Substitutions in a minibinder against a Roadblock/LAMTOR2 domain-containing protein

The target is a Roadblock/LAMTOR2 domain-containing protein from Mycosphaerellales.

Target sequence: MLNSKALTDLLSHNRDDRLCKKWYLMTPNGTLLAYSQPTDISDIRKQAAVAAITWQEHEHQQQSGFNGEIREDAEQSPLHVLIVESQTSNIIMRKIQNHLLLVLEGGVPPRRSGFERRITAESADGTNQRPSHEDEAVSIRSDHTGSSKVATNVLKLQRTKLDQLAEAIMADFQQTGFKMPEESSTIVF

Starting binder: DEEEFVRFLGRFGMLSESFLRRLYRALGDSVPERLRLIRRAARNPKLRRRSLAVLANYGRQELNQ

Structure prediction before any mutation:
Amino acid sequence: MLNSKALTDLLSHNRDDRLCKKWYLMTPNGTLLAYSQPTDISDIRKQAAVAAITWQEHEHQQQSGFNGEIREDAEQSPLHVLIVESQTSNIIMRKIQNHLLLVLEGGVPPRRSGFERRITAESADGTNQRPSHEDEAVSIRSDHTGSSKVATNVLKLQRTKLDQLAEAIMADFQQTGFKMPEESSTIVF
Amino acid sequence: DEEEFVRFLGRFGMLSESFLRRLYRALGDSVPERLRLIRRAARNPKLRRRSLAVLANYGRQELNQ
Repeated sequence: MLNSKALTDLLSHNRDDRLCKKWYLMTPNGTLLAYSQPTDISDIRKQAAVAAITWQEHEHQQQSGFNGEIREDAEQSPLHVLIVESQTSNIIMRKIQNHLLLVLEGGVPPRRSGFERRITAESADGTNQRPSHEDEAVSIRSDHTGSSKVATNVLKLQRTKLDQLAEAIMADFQQTGFKMPEESSTIVF
Repeated sequence: DEEEFVRFLGRFGMLSESFLRRLYRALGDSVPERLRLIRRAARNPKLRRRSLAVLANYGRQELNQ
């Protein structure tokens, strides 16, 4: 059974005013399950909508566009993490379950005027199925060499905190058996 | 501007004009960003439909529908 208060407390405990400013759990359709406090809920709702549209756009690019033909729930998007570096923030989205995302709004050091948004997509693709030499951390060493050293370190710390929190949440959901159901994207008015 | 927003999104037939006007007010400063994302997605009807569903979902949450 989902404990909404415990989830909110966990997210709130992991926030701060500089590095990890806001946390939220949302569906790919932007429905908020939980969010860190204190916060302006109207601001999180707006950000979640933007995050959901951005996630769906990149998810669509990876799925090759099955026009109305969806074989089943088991055909999952390989999109695992989406990182958006902007003038004023970093937004990092990570898949927790098939229909649930953990999102972090992170602070950034000062950026140059006119900083162009940078989006990085990471796939949970299975091309690395060789066990012997694939334990090397070579693939994680891809750097954002176009960024300042301080900004790169900030993003690294934010990613580490996101991964740690995501694993804690996933472990709790595994233990309680919680599974987020798929939402309909059809609307009627 | 509000009329352009309502006209653009209303032509897809998924959201009523009255809902779109209320949504415009709720989005405030976010309107240009939302429109930019939807215009970029508009080439694919399925992605466009999914994006409009996200906006509708936001509007329902914000407007207490």

Every structure here, and every verdict on whether a change strengthens, weakens or maintains binding, is computed rather than measured.

1. What happens when the starting binder takes L15->Y, in a loop, and Y58->D, in helix 4? The design ranks worse. A leucine becomes aromatic and a tyrosine becomes acidic, but neither version can be placed reliably on the target, so no contacts explain the result. The starting design remains the running best.

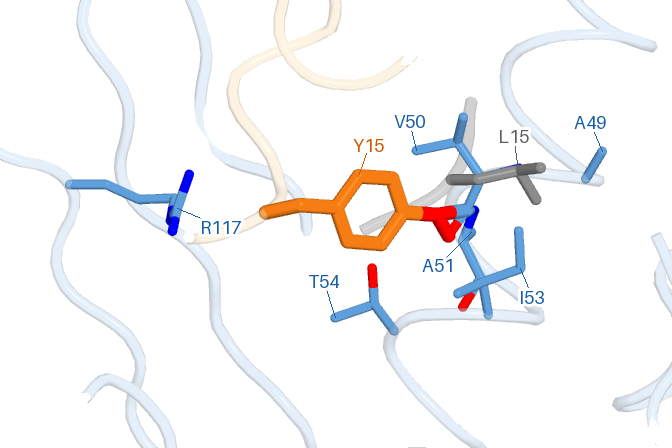
L15->Y near target A49, V50, I53 and R117, with the old binder laid onto the new pose, the old side chain gray, the new one orange and target residues blue. Here and below, any dashes link polar atoms that lie close in one sampled model; some don't hold up in repeat predictions, and the text doesn't count them.

2. How does the binder fare with L37->F in helix 3 and K46->L in helix 4? The pair is expected to hurt and is dropped. One substitution enlarges a hydrophobic side chain and the other removes a positive charge, and the binder's position is uncertain both before and after.

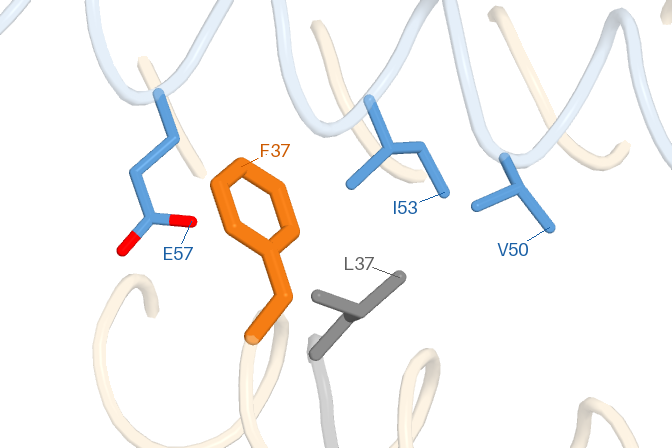
L37->F, shown with target V50, I53 and E57.

3. What comes of V54->W and Y58->A, both in helix 4? Together they are predicted to be harmful, so the running best stands. In effect, they move a large aromatic ring about one turn along the helix. No dependable binding geometry emerges to show what that ring meets.

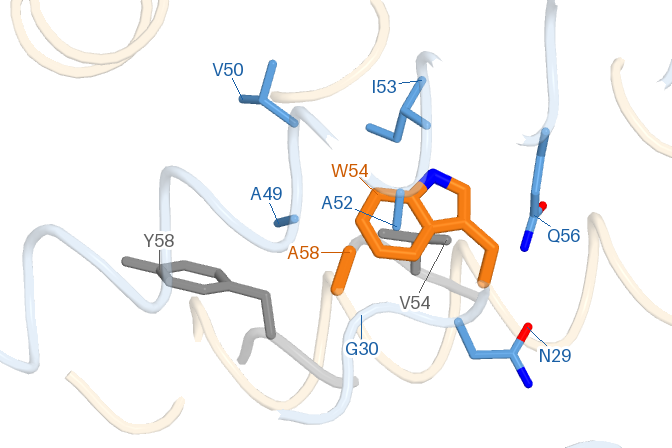
V54->W and Y58->A, with target N29, A49, A52, I53 and Q56.

4. What is the effect of L15->I, in a loop, with R40->E, in helix 3? This variant ranks below the starting design and is set aside. Isoleucine mainly changes branching, while glutamate reverses a charge. With the complex still poorly defined, the loss cannot be traced to either.

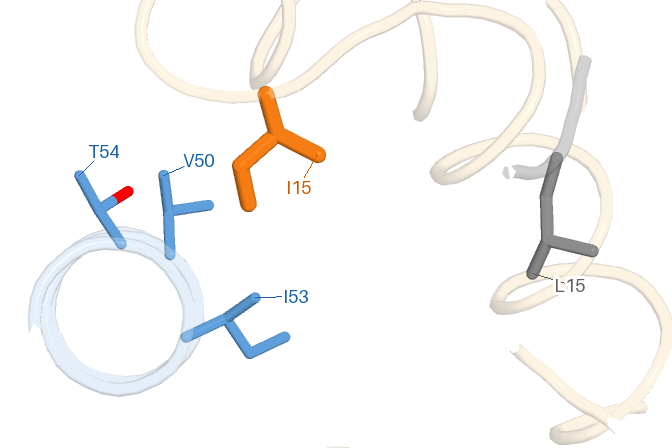
L15->I near target V50, I53 and T54, with the old binder laid onto the new pose.

5. Do L27->Y in helix 2 and Q61->Y in helix 4 make a difference? They are expected to hurt, and neither is kept. Tyrosine offers both a ring for packing and a hydroxyl for hydrogen bonding, but the binder still finds no convincing place on the target.

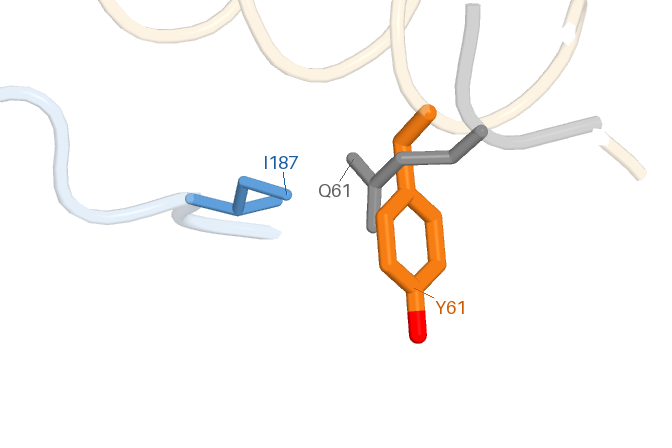
Q61->Y near target I187, with the old binder superimposed on the new pose.

6. How do K46->L and Q61->R, both in the binder's helix 4, compare with the running best? They rank worse, so the starting design stays. The pair shifts a positive charge toward the end of the helix without altering net charge. Again there are no trustworthy contacts to interpret.

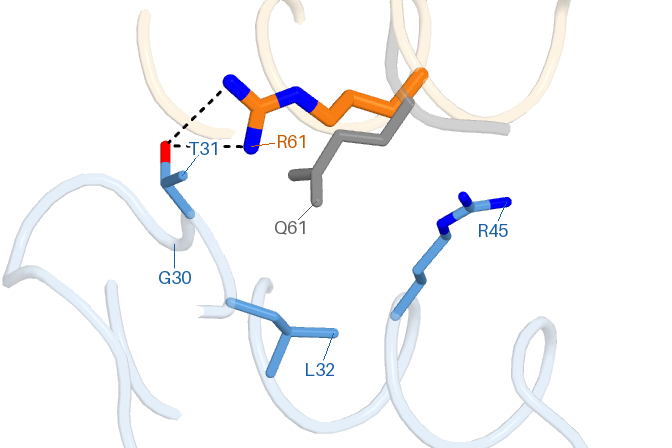
Q61->R, shown with target G30, T31, L32 and R45.

7. What follows from R34->F in helix 3 and L52->M in helix 4? The design ranks far better and becomes the running best, carrying both forward. The binder now has a well-defined position, with F34 resting against target A49, V50 and I53, while M52 only grazes target I187. That nonpolar patch on a target helix plausibly suits a phenyl ring much better than a charged arginine. The contacts point to position 34, although this round does not separate the two substitutions.

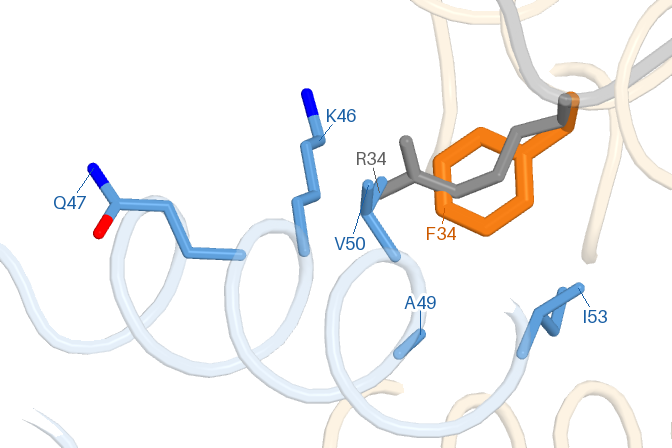
R34->F, with target K46, A49, V50 and I53.

8. What do R40->E in helix 3 and N57->D in helix 4 do to this design? They are predicted to be harmful and are discarded. Binder R40 lies against target E57 and forms salt bridges with E57 and E134, whereas E40 hardly reaches E57. Binder N57 hydrogen-bonds to target T31 and the backbone of N29, and D57 merely brushes them. Elsewhere, binder M14 loses its packing with target I187, and binder Q61 its hydrogen bonds to the backbone of target G30 and L32. Either substitution could be responsible: glutamate brings negative charge to an acidic site, and aspartate lacks asparagine's hydrogen-bond donor.

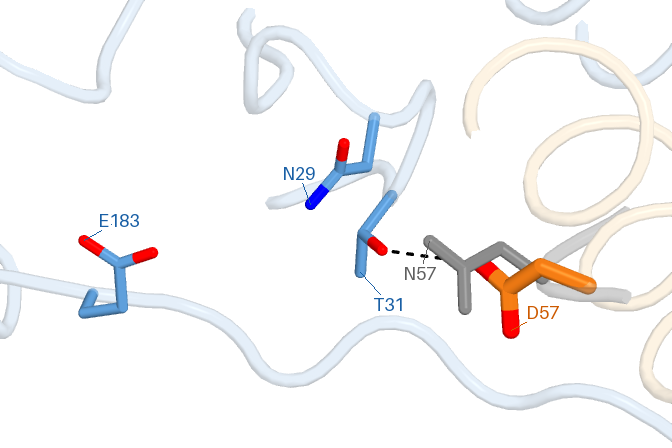
N57->D, shown with target N29, T31 and E183.

9. Where do F34->I in helix 3 and Y58->F in helix 4 leave the design? It ranks about the same, and the running best is unchanged. I34 keeps the contacts with target A49 and V50 but gives up I53, which binder L37 now meets. F58 sits against target R45 and K46 as tyrosine does, suggesting that the hydroxyl matters little. The backbones of binder A26 and L27 lose hydrogen bonds to target K46, while the backbone of binder S51 gains one to target Q56, and binder Q61 settles against target R45. These gains and losses may cancel.

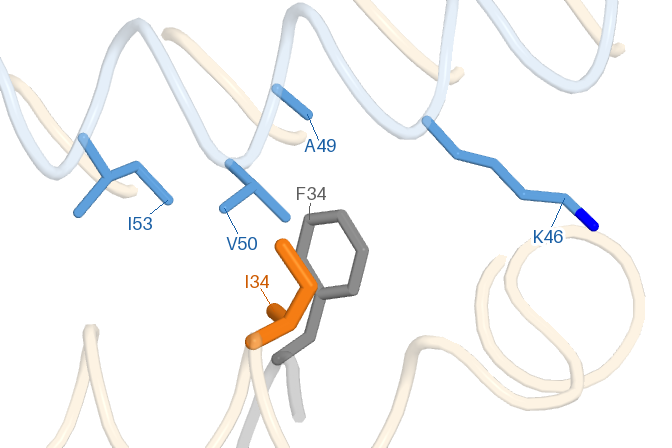
F34->I, with target K46, A49, V50 and I53.

10. How does the binder respond to R40->H in helix 3 and K46->Y in helix 4? The pair is predicted to be harmless, but offers no clear gain and is not kept. H40 replaces arginine's salt bridges to target E57 and E134 with a hydrogen bond to E57. Binder K46 only skims target Q63, whereas Y46 leans on target H60. Binder F34 also gains contact with target K46, and binder R36 is no longer close to the like-charged target R117, but binder R50 loses its salt bridge to target E59. Added packing and reduced repulsion may offset the lost charge pairs.

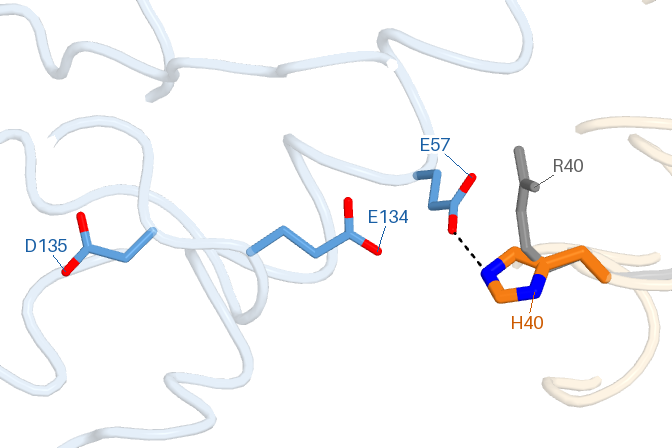
R40->H, shown with target E57, E134 and D135.

11. What results from L15->I, in a loop, and S30->P, in helix 3? The design ranks far worse, and both are rejected. L15 lightly touches target I187 and F189, and I15 retains only the touch on F189. S30 grazes target K46, while P30 has no consistent partner. Hydrogen bonds from binder A26 to target K46 and from binder Q61 to target L32 disappear, although binder Y58 and Q61 gain packing with target A49 and R45, respectively. These modest shifts hardly explain so large a drop. Proline, which restricts the backbone and lacks an amide hydrogen, may disturb this part of helix 3.

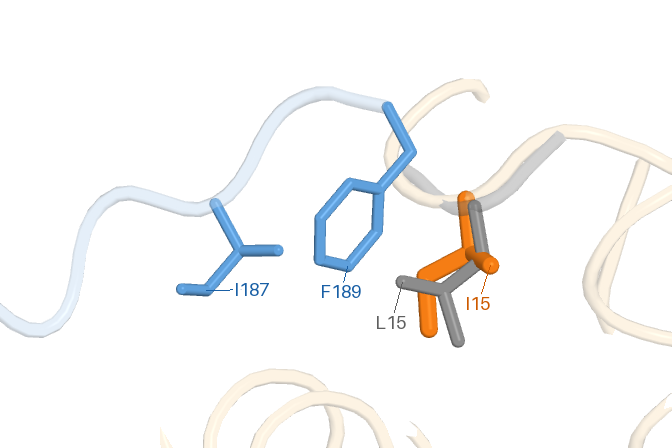
L15->I, with target I187 and F189.

12. What about L47->M and Q61->E, both in helix 4? They are expected to make little difference, so the running best stays. L47 nestles against target Q56, E57 and H60, while M47 keeps only H60. E61 trades glutamine's hydrogen bonds to the backbone of target G30 and L32 for packing against target R45. Binder L37 gains target I53, and binder N44 loses its hydrogen bond to target H60. The new packing, perhaps aided by glutamate's nearness to a positive side chain, may make up for the losses.

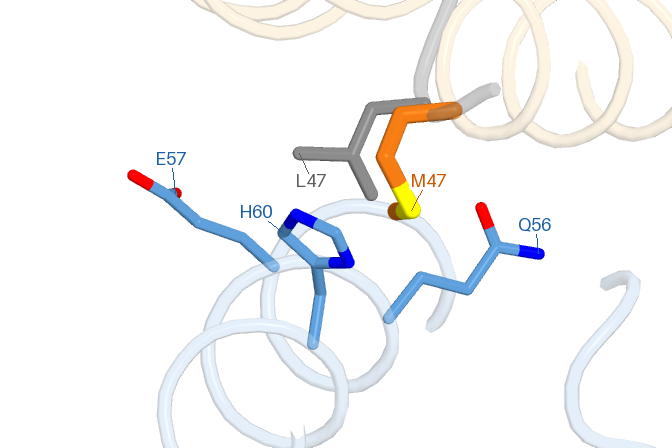
L47->M, shown with target Q56, E57 and H60.

13. How do F19->P in helix 2 and F34->I in helix 3 fare together? They are expected to help, and this design becomes the running best. F19 scarcely reaches target F189, but P19 fits against it, as binder L23 now does too. I34 retains only V50 from the target patch that phenylalanine covers, while binder L37 takes up I53. Binder R49 gains a hydrogen bond to the backbone of target S185, and binder A26 and L27 lose their backbone bonds to target K46. Proline rings often sit well against aromatic rings. Since F34->I brings no gain alongside Y58->F in round 9, P19 is the likelier contributor, though it is not tested alone.

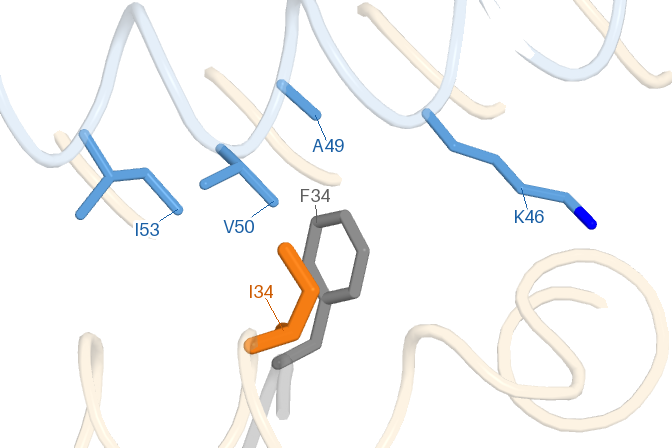
F34->I, shown with target K46, A49, V50 and I53.

14. What changes with L15->I, in a loop, and Y58->F, in helix 4? The design ranks roughly level with the running best, and neither is adopted. Leucine and isoleucine both lie against target I187 and F189, and either ring at position 58 meets target R45 and K46. Binder I34 gains target A49, while binder M52 loses its packing with target I187. Both sites appear to accept a close chemical relative, which also makes S30->P the stronger suspect in round 11.

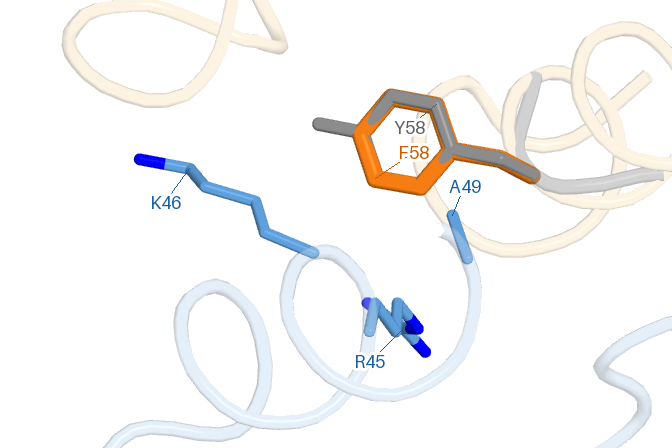
Y58->F, with target R45, K46 and A49.

15. What is the outcome of I34->Y in helix 3 and V54->M in helix 4? The pair is predicted to be very harmful and is dropped. In the running best, I34 contacts target V50, and V54 is tucked among target N29, A49, A52 and I53. After the substitutions, the binder can no longer be placed with confidence. Methionine may be too long for valine's niche, or tyrosine may bring a hydroxyl into a nonpolar patch. A ring at position 34 is unlikely to be the whole problem, since phenylalanine fits there.

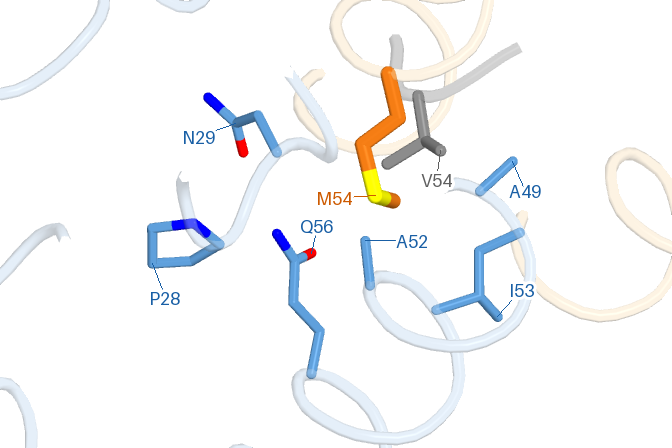
V54->M, shown with target N29, A49, A52 and I53.

The best design overall comes from round 13. It ranks far better than the start, has a confidently predicted interface, and carries the net substitutions F19->P, R34->I and L52->M.

Final binder: DEEEFVRFLGRFGMLSESPLRRLYRALGDSVPEILRLIRRAARNPKLRRRSMAVLANYGRQELNQ

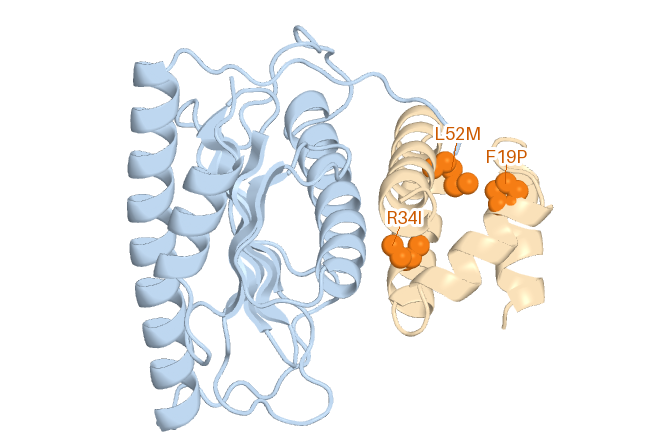
The whole final complex, with the target pale blue, the binder pale orange and the side chains that differ from the start as orange spheres.

Against this target, the predictions favor nonpolar cover for two surfaces. The helical patch around target A49, V50 and I53 is met by binder I34, L37, I38 and V54, with either phenylalanine or isoleucine suiting position 34. The target's tail, at I187 and F189, is met by binder M14, L15, P19, L23, M52, A56 and L63. Proline appears to suit position 19, and position 15 can accept isoleucine in that setting.

Around these surfaces, the predictions favor complementary polar groups: arginine, or possibly histidine, at binder position 40 facing target E57, and asparagine at binder position 57 for target N29 and T31. An aromatic ring at binder position 58 covers target R45 and K46. Binder E33, R50 and E62 add modelled salt bridges to target R117, E59 and R45, respectively, though none is varied here. Binder positions 46, 47 and 61 tolerate some change.

The predictions argue against acidic residues at binder positions 40 and 57, proline at 30, and tyrosine at 34 combined with methionine at 54. Each of these warnings comes from paired substitutions, so the blame on any one residue remains an inference.